Substitutions in a nanobody against a bacterial ATP-binding protein

The target was an ATP-binding protein from the Terrabacteria group.

Target sequence: MTTEASRMTRGKGPRVVVVGPCASGKTTLVENLKSVGVDARVSGQEHSAIRNLWQRLEPDVLIALDLDLETLRERRYPTWSAGLYDVQHRRLEEAFEAADVTIDTSETPEEDVLEVALAVIAHYRASSE

Starting nanobody, numbered sequentially along the chain: QVKLEESGGGSVQAGGSLRLSCAASGHSILDKSVGWFRQVPGKEREGVARIIVILSKTWYADSVRDRFTISQDNAKNTVYLQMNSLKLEDTAIYYCTLGSVSLGGGPSIGEVWGQGTQVTVSS

Predicted structure:
């Protein structure tokens, strides 16, 4: 039971890490992924001057969520300055370059964001055999 | 780093067909939105077609719907635009673009652009 059954009943699925600027929907996506059994985590990379903080979570799959400043202001922070927006994007540069997918949430509803994320995870699982 | 290589442009008579190719290197297209735009000199570029590769989900401008088909070959890291029933109005420089996934129901503006390929339709 502890050897073959453990491997057959539950492989370690991908560790999924989500990055993105404030108001990009990271928490919502992680909660939705967890609800279907995915090991998903938020990284606070947008708040960190350490360029590769996201790597400490040891992601198998890295998902980047993005949005434009206008959408950020509409969703949560009406007075968010362009400077603060730029700072968060600079902090995210390495993560965005490394991401397995970047999703523009300015033009993508939450349910469709989840659909893309699940498709990427499914692709990872098929490739990892 | 990521590069797009367009091919397949040329001259054709009205009613004819051409197939454009957009080959990507430096990154997989699987996780991307790949689109085609066109530009007539002196006018703004316009979206023609786009595909969200991992979902195989397509969008077409009304002016090309039912005449153009966008498709993918993931093994070749390439997206195609099959253009049938070509009209004089389809004459333009065609650009492919690659960027973040967007499902907003319109053309996807990408971060990486090819150099363009000329399509000329004559009577």
């Amino acid at each position: 039971m502890t050897t073959e059954a453990s491997r057959m009943t539950r492989g370690k699925g991908p560790r999924v890490v989500v990055v993105g600027p404030c108001a990009s929907g990271k928490t919502t996506l992680v909660e939705n992924l967890k609800s279907v059994g995915v090991d998903a985590r938020v990284s606070g990379q947008e708040h960190s001057a350490i360029r590769n903080l996201w790597q400490r979570l040891e992601p198998d799959v890295l998902i980047a969520l993005d949005l434009d400043l206008e959408t950020l202001r509409e969703r949560r922070y009406p007075t968010w300055s362009a400077g603060l927006y730029d700072v968060q994007h600079r902090r995210l540069e390495e993560a965005f370059e490394a991401a397995d997918v970047t999703i523009d949430t300015s033009e993508t509803p939450e349910e469709d964001v989840l659909e893309v994320a699940l498709a990427v995870i499914a692709h990872y699982r098929a490739s990892s055999e | 780093q990521v590069k797009l290589e367009e091919s397949g442009g040329g001259s054709v008579q009205a009613g004819g067909s051409l197939r454009l190719s957009c080959a990507a290197s430096g990154h997989s297209i699987l996780d991307k939105s790949v689109g085609w735009f066109r530009q007539v000199p002196g006018k703004e570029r316009e979206g023609v077609a786009r595909i969200i590769v991992i979902l195989s989900k397509t969008w077409y401008a009304d002016s090309v719907r039912d005449r153009f088909t966008i498709s993918q070959d993931n093994a070749k890291n390439t997206v195609y635009l099959q253009m049938n029933s070509l009209k004089l109005e389809d004459t333009a420089i065609y650009y492919c673009t690659l960027g973040s996934v967007s499902l907003g129901g319109g053309p996807s503006i990408g971060e990486v652009w090819g150099q363009g390929t000329q399509v000329t339709v004559s009577s």

All structures and binding outcomes described here were predicted by computer, and none was measured.

Round 1. The nanobody substitution L55→K, in CDR2, was predicted to diminish binding. The leucine had rested against target E115 and V116 on a helix, whereas the lysine variant could not be placed reliably on the target. Lysine might have paired with the glutamate, but losing a branched nonpolar partner for the valine probably mattered more. The starting design remained the template, the best design so far and the basis for the next round.

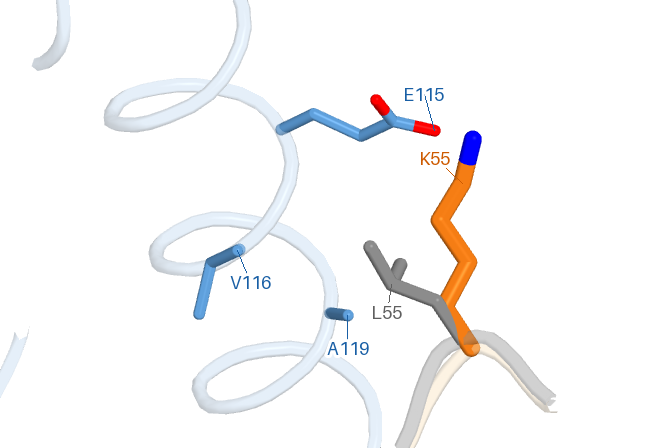
L55→K laid onto the earlier pose, with the old side chain in gray, the new one in orange, and target E115, V116 and A119 in blue. These views use one predicted model apiece and draw its polar contacts as dashes; a bond that most other predictions lack is treated as absent in the text.

Round 2. Together, L30→N, D31→S and I54→N gave a predicted loss. In the template, CDR1 residue L30 lay against target H123, D31 against target D100 and V101, and CDR2 residue I54 against target A119 and V120. No dependable complex emerged for the variant. Making two hydrophobic side chains polar plausibly weakened the packing along the helix, although no single substitution could be blamed.

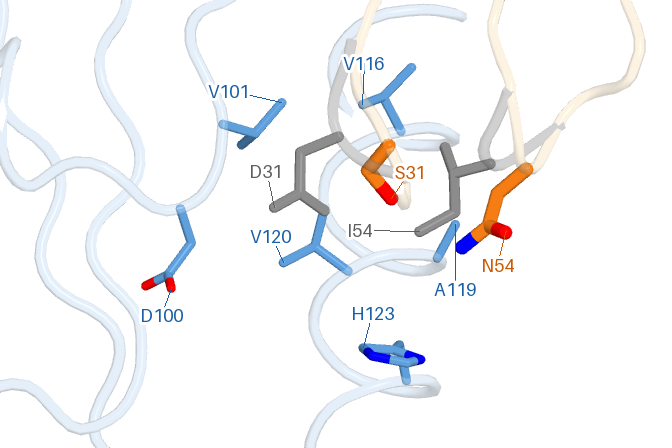
D31→S and I54→N near target D100, V101, A119, V120 and H123.

Round 3. With D31→E and G105→P, the nanobody was expected to be a much stronger binder. E31 met the same target residues as the aspartate, D100 and V101. In CDR3, G105 had lacked a steady partner, and P105 only grazed target E107. These small differences did not explain the gain. The longer glutamate may have fitted better, or proline may have stiffened the loop. Both substitutions entered the template.

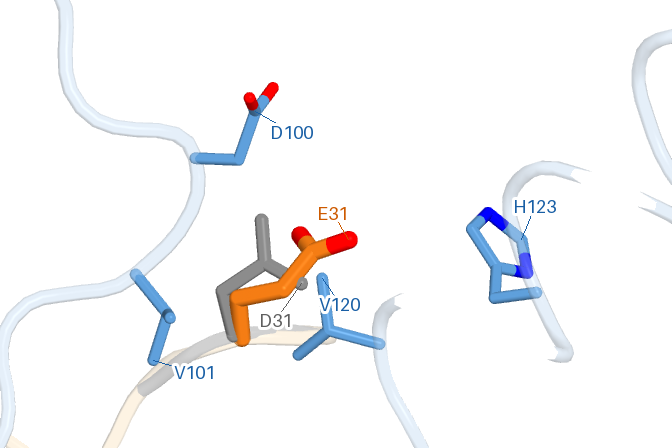
D31→E beside target D100, V101, V120 and H123.

Round 4. L55→K, repeated on the new template, greatly reduced predicted binding. Here the leucine had touched target E115, and the lysine variant again had no trustworthy placement. The agreement between two backgrounds suggested that this site suited a nonpolar side chain despite the nearby acid. The methylene groups of a glutamate can themselves serve as a packing surface.

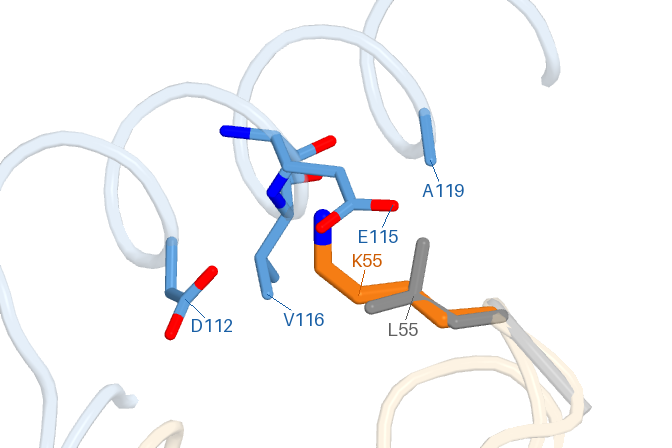
L55→K laid onto the earlier pose, with target D112, E115, V116 and A119.

Round 5. The pair K57→L and G104→S produced a large predicted loss. Nanobody K57 had formed a salt bridge with target E115, and G104 had shared a backbone hydrogen bond with target E107. The variant's position on the target was uncertain. Leucine could not supply the charge, and serine may have disfavored a backbone shape open to glycine, so either change could have been responsible.

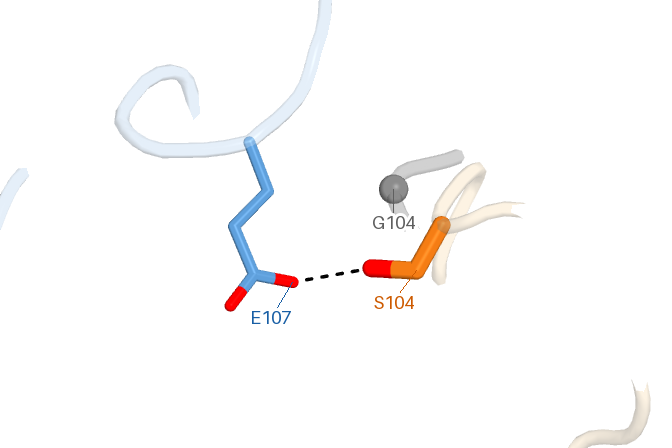
G104→S beside target E107.

Round 6. After L30→R, predicted binding was essentially unchanged. Arginine lay against target H123 as leucine had, probably because its long side chain offered a comparable surface to the ring. The template kept L30.

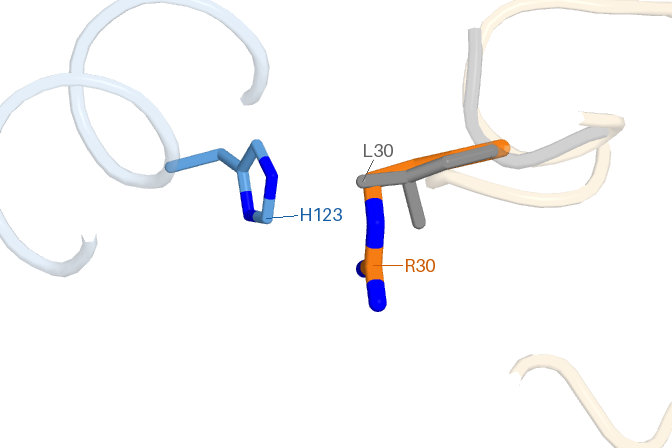
L30→R beside target H123.

Round 7. The L30→G variant was predicted to bind far worse. Glycine left no side chain to meet target H123, and no reliable complex was obtained. Taken with the previous round, this suggested that nanobody position 30 needed some bulk but could tolerate a charge. Added flexibility in CDR1 may also have contributed.

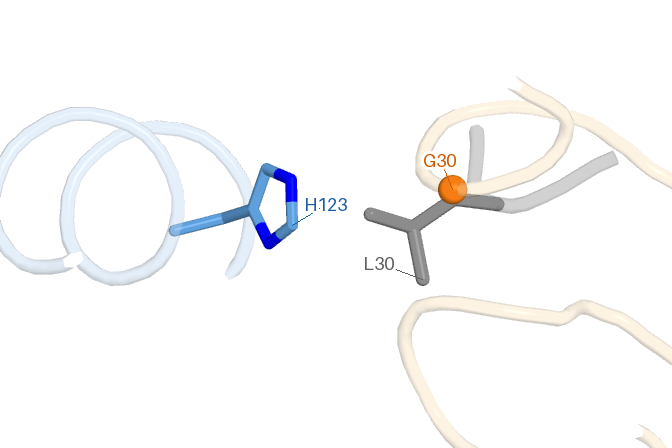
L30→G beside target H123.

Round 8. Combining S100→R with G104→L was predicted to diminish binding sharply. Nanobody S100 had sat against T102 on a target strand, while G104 bonded to the backbone of target E107. The variant could not be positioned with confidence. Both replacements were much larger and may have crowded CDR3 where it ran close to the target, but their effects could not be separated.

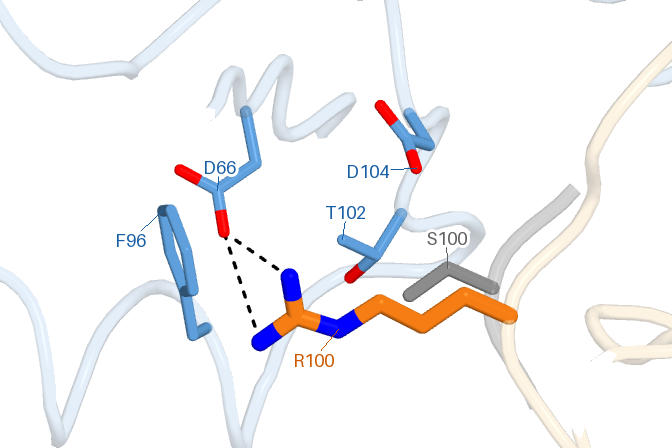
S100→R among target D66, F96, T102 and D104.

Round 9. S100→V alone brought a large predicted gain. Valine kept the contact with target T102 and also reached D104. Its β-branched side chain favors an extended backbone, which may have supported the hydrogen bonds between neighboring nanobody V101 and that strand. Elsewhere, nanobody K57 gained packing and a salt bridge with target D112, while L103 lost its contacts with target T108 and D112. V100 was carried forward.

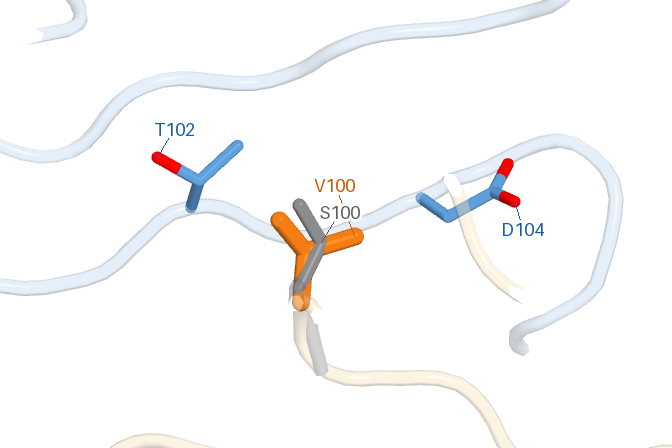
S100→V beside target T102 and D104.

Round 10. The variant carrying I54→K, P105→Y and I109→M was expected to be a much weaker binder. The nanobody shifted on the target. Whereas I54 had covered target A119 and V120, K54 lay against H123 and formed a salt bridge and a hydrogen bond with target D100. Y105, like proline, only brushed target E107. M109 kept the contact with target D66, added L67 and D68, and made a backbone hydrogen bond to target D104. Meanwhile, nanobody L55 moved from target E115 to A119, and K57 lost its salt bridge to D112. The new interactions apparently did not compensate for those displaced.

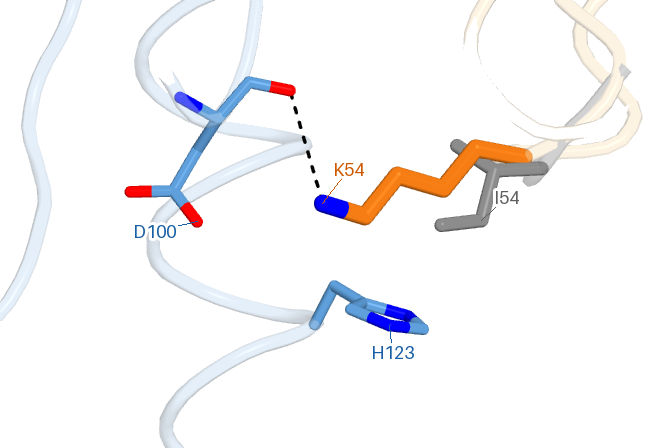
I54→K near target D100 and H123, with the old nanobody laid onto the new pose.

Round 11. Predicted binding was greatly reduced by K57→Y with L103→V. Tyrosine lay against target E115 and V116, giving up the lysine's salt bridge to D112. L103 had shared a backbone hydrogen bond with target E107, but V103 merely skimmed target V116. The nanobody again shifted, with L55 sliding to target A119, V120 and H123, and I54 losing its hold on A119 and V120. As in round 5, removing K57 accompanied a loss, but a second substitution obscured the cause.

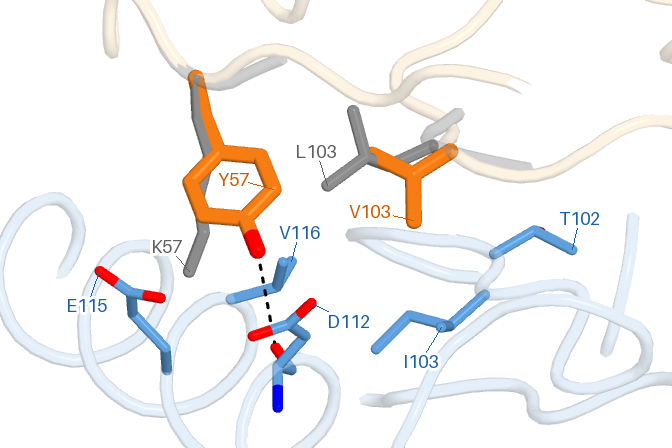
L103→V and K57→Y near target T102, I103, D112, E115 and V116, with the old nanobody laid onto the new pose.

Round 12. V100→I led to a predicted loss. Isoleucine touched target T102 and D104, just as valine had. Nanobody L103 regained its contacts with target T108 and D112, and K57 no longer packed against D112, partly reversing the rearrangement of round 9. The extra carbon may have been enough to nudge CDR3 out of a better fit. The template kept valine.

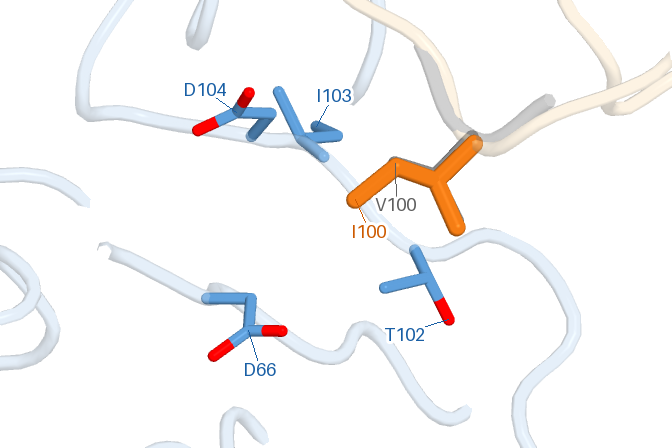
V100→I among target D66, T102, I103 and D104.

Round 13. E31→F was predicted to boost binding. In this template the glutamate touched only target V101, whereas phenylalanine also reached target V120 and H123. The ring thus spanned the strand and the helix, probably covering a largely nonpolar patch better than a carboxylate could. F31 joined the template.

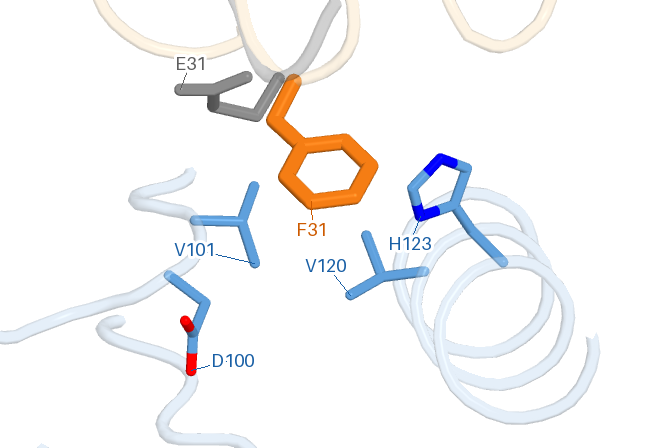
E31→F beside target D100, V101, V120 and H123.

Round 14. With V101→W, the nanobody was predicted to bind much worse. Its valine had made backbone hydrogen bonds with target T102 and D104 while nestling against target I103 and V116. The tryptophan variant yielded no credible arrangement. The indole was probably too large to fit between strand and helix without pulling the paired backbones apart.

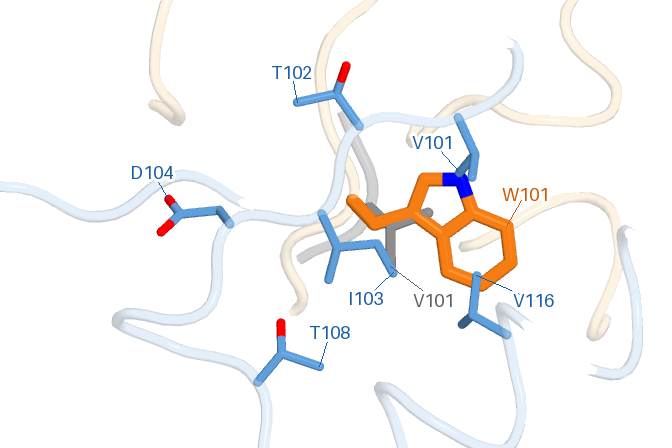
Nanobody V101→W among target T102, I103, D104, T108 and V116.

Round 15. P105→Y on its own left predicted binding about the same. Proline had made only glancing contact with target E107, and tyrosine found no steady partner. Proline therefore seemed dispensable in this background, and tyrosine here was unlikely to have been the main cause of the loss in round 10. The template retained P105.

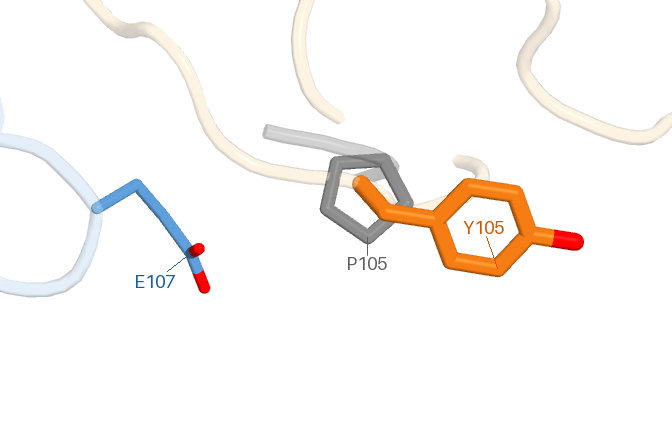
P105→Y beside target E107.

Round 16. Predicted binding was improved by the combination of L55→I, V100→P and G106→Y. I55 preserved the packing against target E115 and V116, and P100 stayed against target T102. Y106 lay against target E107, replacing the glycine's backbone hydrogen bond to that residue. New hydrogen bonds linked the nanobody V101 backbone to target T108, the G104 backbone to that of target E107, and nanobody S108 to target D104. CDR3 may have settled into a better shape, although no one substitution could be credited. All three were kept.

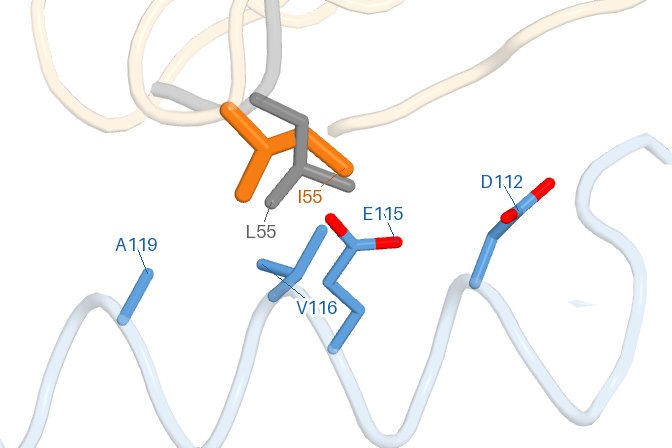
L55→I beside target D112, E115, V116 and A119.

The round 16 design was the best overall and was expected to be a far stronger binder than the starting nanobody. It differed from the start by D31→F, L55→I, S100→P, G105→P and G106→Y.

Final sequence: QVKLEESGGGSVQAGGSLRLSCAASGHSILFKSVGWFRQVPGKEREGVARIIVIISKTWYADSVRDRFTISQDNAKNTVYLQMNSLKLEDTAIYYCTLGPVSLGPYPSIGEVWGQGTQVTVSS

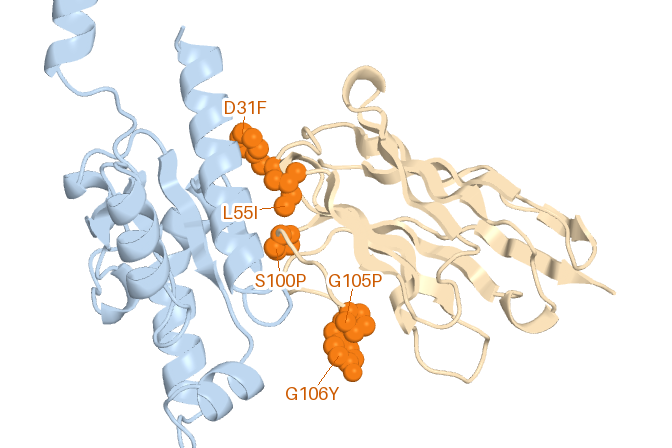
The final complex, with the target in pale blue, the nanobody in pale orange, and side chains that differ from the start as orange spheres.

Against this target, the predictions favored a CDR3 that paired its backbone with the target strand at T102 and D104 and with the loop at E107. Compact nanobody residues suited this stretch: valine at 101, glycine at 104, and valine or, in the final combination, proline at 100. Along the target helix from E115 to H123, they favored nonpolar packing from nanobody F31, I54, and leucine or isoleucine at 55, with leucine or arginine at 30. Nanobody K57 supplied a salt bridge to target D112, while position 105 accepted either proline or tyrosine.

The predictions disfavored lysine at nanobody position 55, glycine at 30, isoleucine in place of valine at 100, and tryptophan at 101. Polar residues at 54, arginine at 100, and replacement of K57 or G104 also appeared best avoided, although these were tested only alongside other substitutions.